# Minibinder design against the Mycobacterium TilS substrate binding domain

Target sequence: MREDTDLIDTIAARALTAAAAGSGLDTAALTALPGPVRRRVIRRWLLAGGATGLTDKQIRGVDALVTDWHGQGGVAVGSASRGQRLFAGRRDCVLSLRLEPVGKPI

Starting binder sequence: MSPMEKFVDGLKKMYKKFVKAAKKIAKDPNLSPATKKKKLRDAREDFNDKASYYIENFFDALNDPDLDDLEDAYKKSVYKEAGKFYKKMKKLVS

This is the structural model for those sequences.
Amino acid sequence: MREDTDLIDTIAARALTAAAAGSGLDTAALTALPGPVRRRVIRRWLLAGGATGLTDKQIRGVDALVTDWHGQGGVAVGSASRGQRLFAGRRDCVLSLRLEPVGKPI
Amino acid sequence: MSPMEKFVDGLKKMYKKFVKAAKKIAKDPNLSPATKKKKLRDAREDFNDKASYYIENFFDALNDPDLDDLEDAYKKSVYKEAGKFYKKMKKLVS
């Protein structure tokens, strides 16, 4: 029996390339994707950017920046870099990923 | 103060900074209305990003999945308050 996840992963890899906007992702290209494919693209993008310990909640949070955008804040995810986390955010129509030190803002 | 009280106090201070910055933008005589609107949008989104990171770091340190709904409630509350104030300031510049 063939696993549907292998097909979705193949489609997501191609869709990731197509949605690339520099180091970020074009949200318009992501909006056009079926939900399962779109979330796999987001996961691949986060992993490629160095994310660790990704949870379904974090992936859904980033997906909401695409599908339910109201100017809300981005999502912090783990990174391999000590004392730092990755932060996935949105400005205009582009998702971005940046490394941020852990600590409270002043 | 307890850790929760310090967290809430920090969040209030961040919000006050946003409010002060937004008022300054709205009343700046050297900025066009279009530039004011763009800067107000950026300030709101910058606050929302900083608040999200602050909230997530606090609740991740507690490491208690039973608090996920409370974490989400804090996020939704600060986005709502910042959104309301942003709209109030945007009305002043139109």

All structures and outcomes described here are model predictions, and none has been checked by experiment.

## Helix 3 and target K57

The binder mutation D72N is predicted to diminish binding sharply. In the starting design, D72 on helix 3 forms a salt bridge with target K57, as do its neighbours D68 and E71. Asparagine keeps roughly the same shape but has no charge, and the mutant cannot be placed on the target with confidence. The starting design remains the running best.

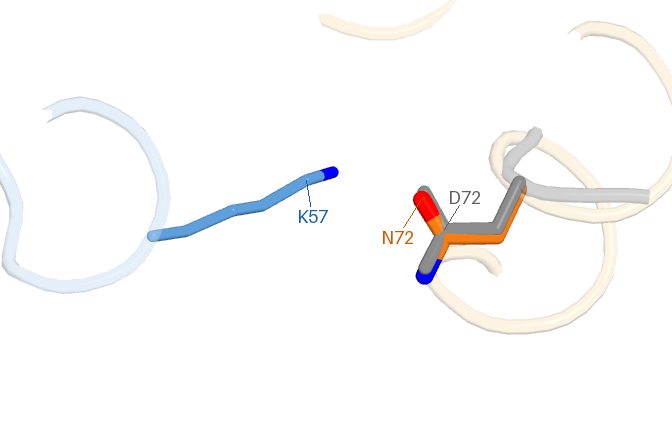
Binder mutation D72N beside target K57, with the old side chain in gray, the new one in orange and target residues in blue. The close-ups each come from a single predicted structure, whose polar contacts are dashed; the discussion ignores those that don't recur across predictions.

D72S also ranks far lower than the starting design. Serine is shorter as well as neutral, and again no reliable binding mode emerges. Both replacements can form hydrogen bonds, which suggests that the negative charge near target K57 is what matters at this stage. D72 stays.

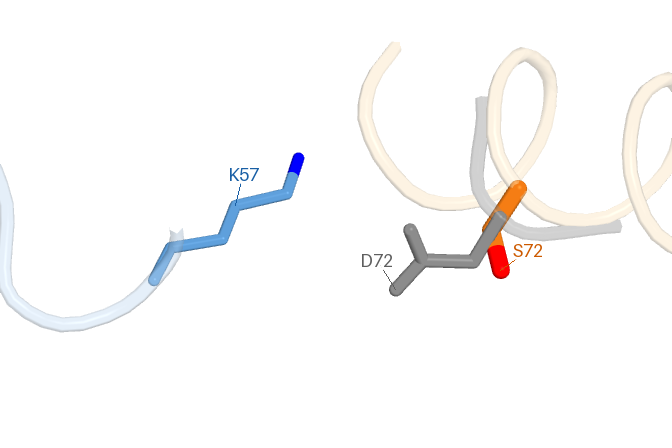
Binder mutation D72S beside target K57.

## Helix 2 near target W69, R91 and the C-terminus

With E45Y, the modelled interface improves greatly. The original glutamate on binder helix 2 lies against target W69 and R91 without forming a salt bridge. Tyrosine keeps those contacts and also reaches target G71, although binder R44 loses its hydrogen bond to the backbone of target H70. A broad aromatic ring is probably a better partner for the flat tryptophan and arginine side chains than a carboxylate is. This mutant becomes the running best.

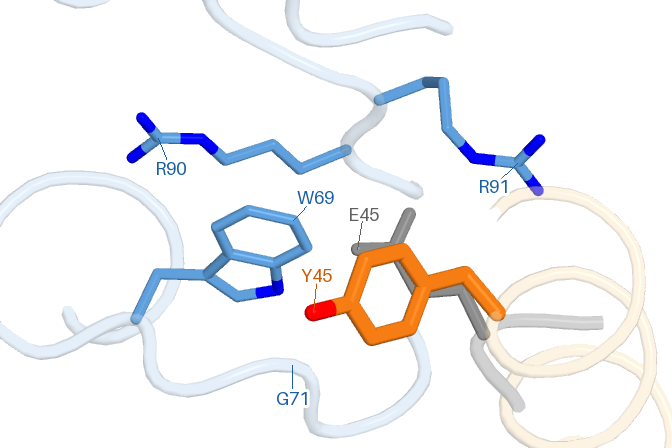
Binder mutation E45Y with target W69, G71, R90 and R91.

K50E is predicted to boost binding. The lysine, also on helix 2, has no persistent contact with the target, whereas the glutamate rests against I106, the target's C-terminal residue. The charge reversal may also suit a target surface rich in arginine, though no new salt bridge appears. K50E is carried forward alongside E45Y.

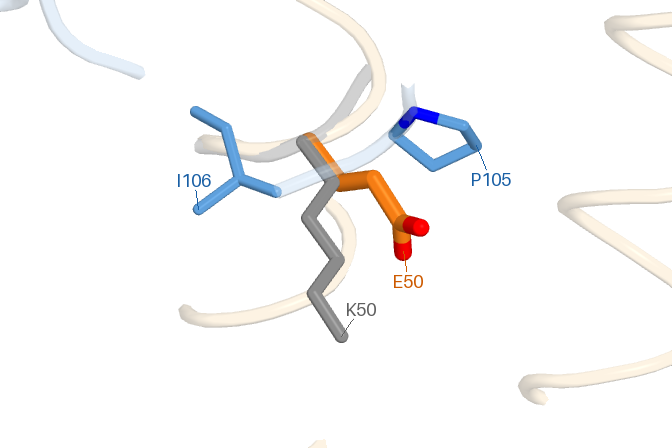
Binder mutation K50E near target P105 and I106.

For D42Y+D49E, predicted binding is much weaker. In the running best, both of these helix 2 aspartates form salt bridges with target R91, and D49 also touches F87 and hydrogen bonds to the backbone of G74. Y42 trades its salt bridge for packing against R91 and a hydrogen bond to target D92. The longer E49 keeps F87 and R91 and adds a salt bridge to target R98, but gives up the G74 bond. Binder Y45 meanwhile loses target G71 and gains a hydrogen bond to D92.

The new contacts apparently do not make up for the lost ones, but the blame cannot be assigned to either mutation alone. Neither is kept.

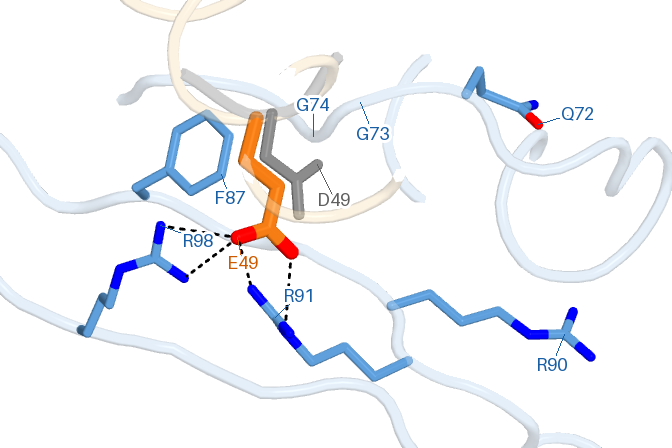
D49E, from the D42Y+D49E mutant, with target residues including G74, F87, R91 and R98.

## The target loop from G71 to G74

The modelled interface deteriorates badly with S52Q. Binder S52 on helix 2 sits against target G73 and hydrogen bonds to the backbone of G74. With glutamine there, the model finds no convincing arrangement of the two chains. Glycines let a helix come very close, so there is probably room here only for a small side chain. Serine is retained.

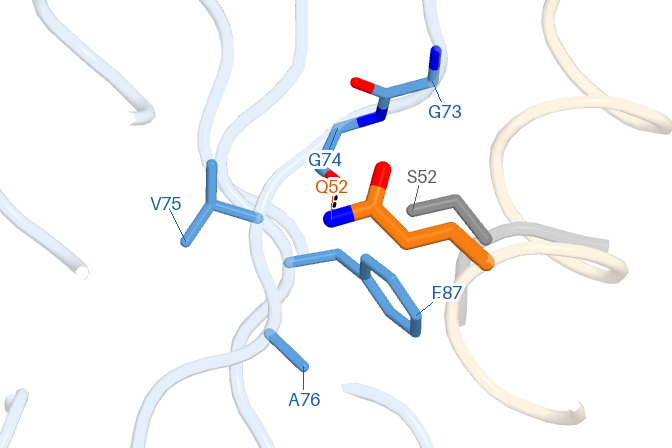
Binder mutation S52Q with target G73, G74, V75, A76 and F87.

N48S+Y79L ranks far below the running best. Binder N48 on helix 2 hydrogen bonds to the backbone of target G71, while Y79 on helix 3 lies against Q72 and G73 and hydrogen bonds to the G73 backbone. Serine has a shorter reach than asparagine, and leucine has neither ring nor hydroxyl. The mutant's position on the target is uncertain, plausibly because its hold on the loop is loosened, but the two effects cannot be separated. Both mutations are dropped.

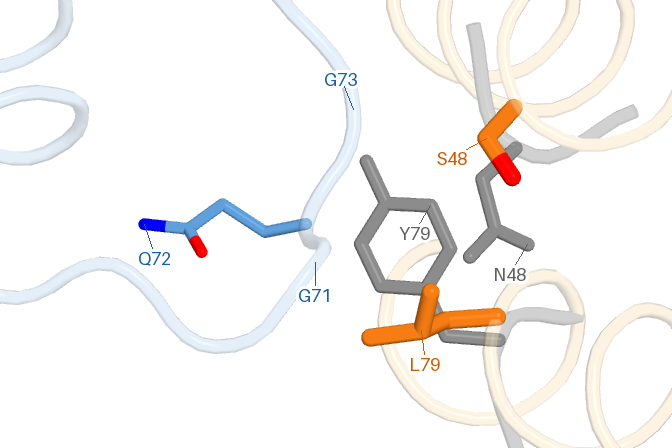
Binder mutations N48S+Y79L beside target G71, Q72 and G73.

D49V makes predicted binding much weaker. The aspartate links target G74, F87 and R91, whereas a valine side chain can supply neither the backbone hydrogen bond nor the salt bridge. No dependable model of the complex results. This mutant isolates position 49 and suggests that hydrophobic contact with F87 cannot substitute for the polar interactions, so D49 stays.

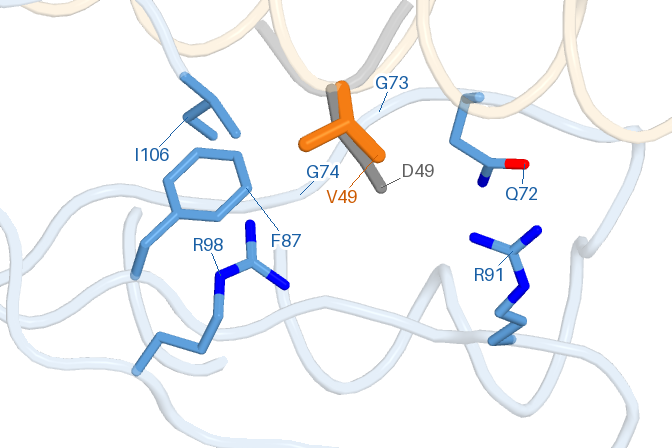
Binder mutation D49V with target residues including G73, G74, F87 and R91.

Y79M is predicted to diminish binding. Methionine still touches target Q72, but both the packing against G73 and the hydrogen bond to its backbone disappear. Tyrosine seems to suit this loop because its ring can cover the exposed backbone while its hydroxyl bonds to it. The running best is unchanged.

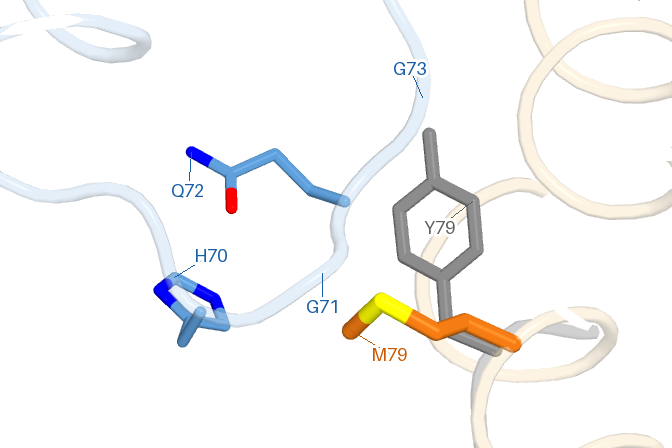
Binder mutation Y79M beside target H70, G71, Q72 and G73.

## The target strands and nearby arginines

Y53F leaves predicted binding about the same. Binder Y53 on helix 2 nestles among target A76, R85, F87, E100 and P101, and hydrogen bonds to the backbone of E100 and P101. Phenylalanine loses those bonds but keeps all the packing, which implies that the ring does most of the work. The mutant is not adopted.

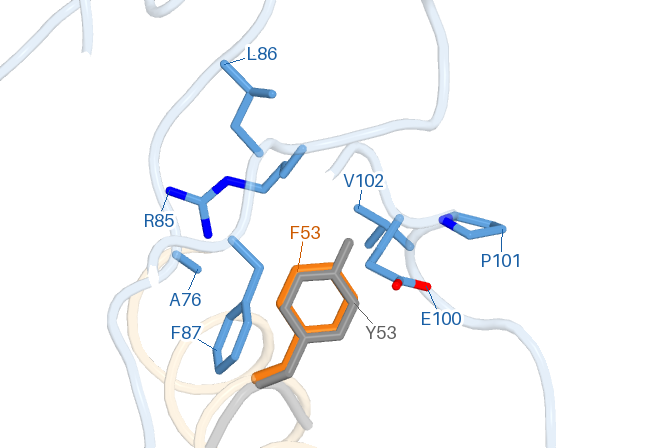
Binder mutation Y53F with target residues including A76, R85, F87, E100 and P101.

D46E ranks far lower than the running best. Binder D46 on helix 2 forms a salt bridge with target R91, and glutamate does too, but the neighbouring bridge from binder D42 to R91 is lost. The extra methylene may disturb the way the acids gather around this arginine, although the contacts only partly explain so large a drop. Aspartate is kept.

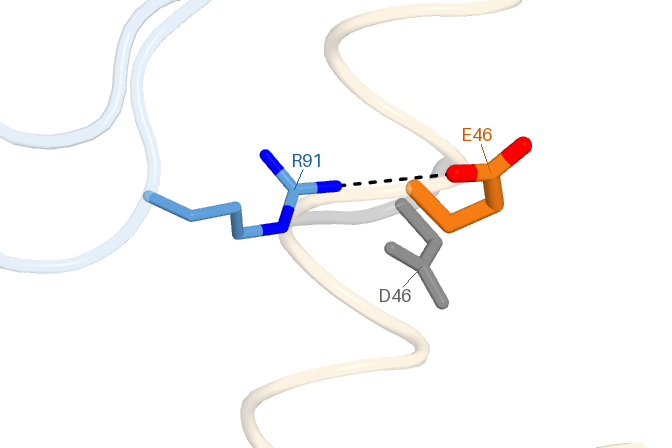
Binder mutation D46E beside target R91.

With Y53F+E56Q, the modelled interface improves. F53 again keeps the tyrosine's packing without its hydrogen bonds. One turn along helix 2, E56 hydrogen bonds only to the backbone of target A76. Q56 keeps that bond, adds another to the backbone of G74, and lies against V75 and A76.

Because Y53F alone made little difference, the gain most likely comes from E56Q. An amide can donate as well as accept hydrogen bonds, and it is easier to bury against backbone than a charged carboxylate. Both mutations join the running best.

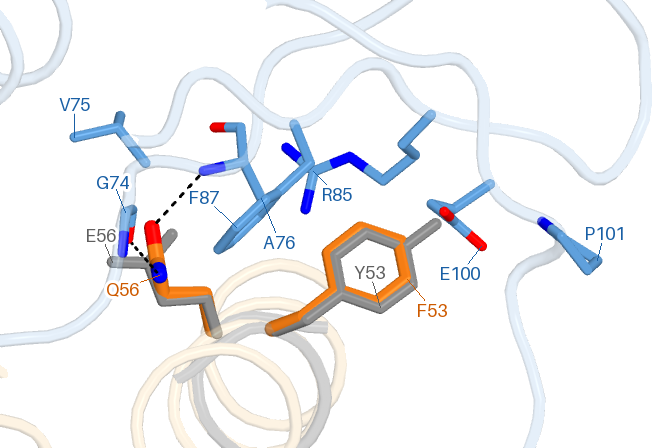
Binder mutations Y53F+E56Q with target G74, V75, A76, R85, F87, E100 and P101.

G10W+D49F is predicted to diminish binding severely. Binder G10 on helix 1 has no lasting target contact, while D49 engages target G74, F87 and R91. The model cannot settle on a placement for this mutant. Losing the carboxylate is a likely cause, given the D49V result, but a bulky tryptophan in place of glycine could also upset the binder's fold. Neither mutation is carried forward.

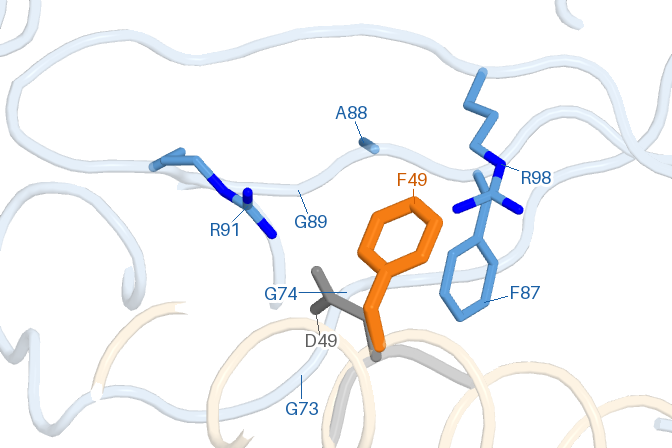
D49F, from the G10W+D49F mutant, with target residues including G74, F87, R91 and R98.

## The aromatic pocket and the interface rim

Y54K ranks about level with the running best. Binder Y54 on helix 2 touches target P105 in the starting design, but by this stage it makes no consistent contact, and neither does lysine. The position appears to be peripheral, and tyrosine stays.

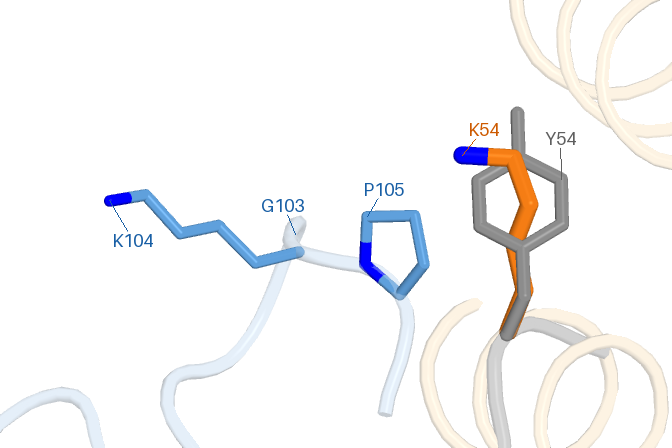
Binder mutation Y54K near target G103, K104 and P105.

Predicted binding is far weaker with F53V. Of the pocket formed by target A76, R85, F87, E100 and P101, valine reaches only F87. Other contacts go too: binder Y45 leaves target W69, and Q56 loses its G74 hydrogen bond and its packing against V75. Since tyrosine and phenylalanine both serve here, a ring that fills the pocket probably helps seat the whole helix. F53 is retained.

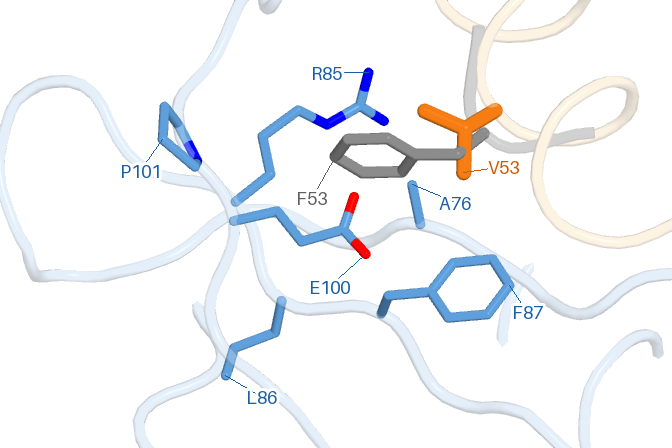
Binder mutation F53V with target A76, R85, L86, F87, E100 and P101.

M14W has no appreciable effect on predicted binding. Binder M14 on helix 1 has no stable target contact in the running best, and tryptophan reaches I106. Binder E50 also gains a salt bridge to target K104, and F53 touches V102. These additions bring no clear benefit, perhaps because the target's tail is flexible, and the mutation is left out.

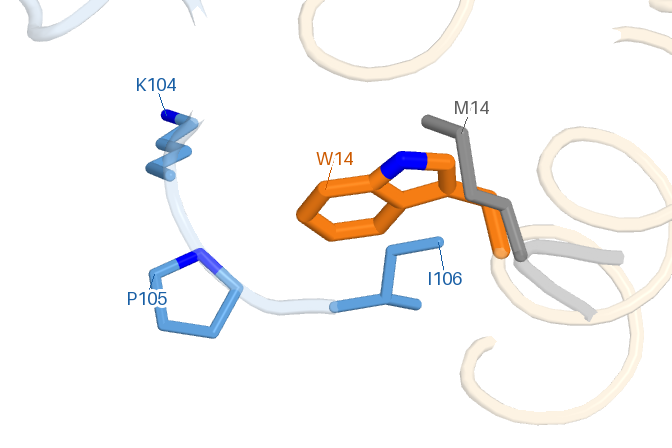
Binder mutation M14W near target K104, P105 and I106.

With R41K, the modelled interface holds about steady. Binder R41 on helix 2 forms a salt bridge with target D92, while the shorter lysine makes no regular contact. That bridge seems to contribute little, possibly because it is exposed to solvent. The running best keeps arginine.

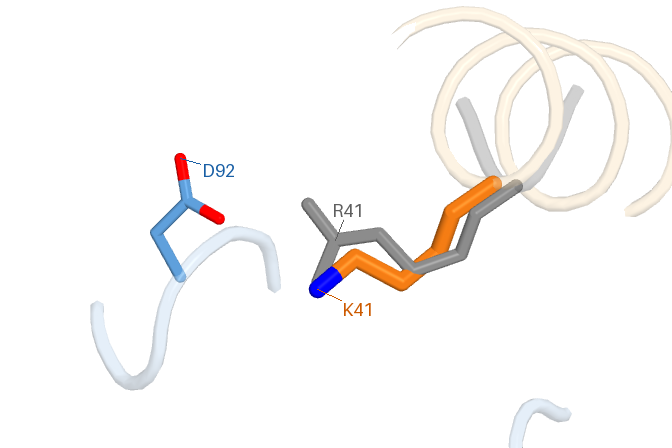
Binder mutation R41K beside target D92.

## What the target wants from a binder

The best design overall carries E45Y+K50E+Y53F+E56Q. It ranks far higher than the starting design, and its interface is predicted with confidence.

Final binder sequence: MSPMEKFVDGLKKMYKKFVKAAKKIAKDPNLSPATKKKKLRDARYDFNDEASFYIQNFFDALNDPDLDDLEDAYKKSVYKEAGKFYKKMKKLVS

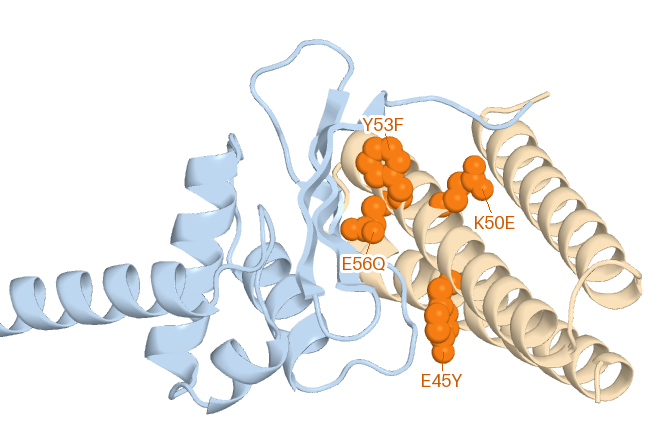
The final complex, with the target in pale blue, the binder in pale orange and the side chains that differ from the start as orange spheres.

The predictions favor an interface carried mainly by binder helix 2, with tyrosine at 45 against target W69 and R91 and an aromatic ring at 53 in the pocket beside F87. Along the target backbone from G71 to A76, they favor hydrogen-bonding side chains of the right reach: D49, a small S52, a neutral Q56 and, from helix 3, Y79. N48 also bonds there, though it was never changed alone.

Around target R91, the models prefer the short acids D42, D46 and D49, with the clearest evidence for 46 and 49. They also favor acids on helix 3 near target K57 and glutamate over lysine at 50, although neither D72 nor E50 keeps a steady target contact in the final model. Binder positions 14, 41 and 54 tolerate the changes tried.

The predictions argue against neutralizing D72, lengthening D46, making position 49 hydrophobic, enlarging S52, or removing the ring at 53 or 79.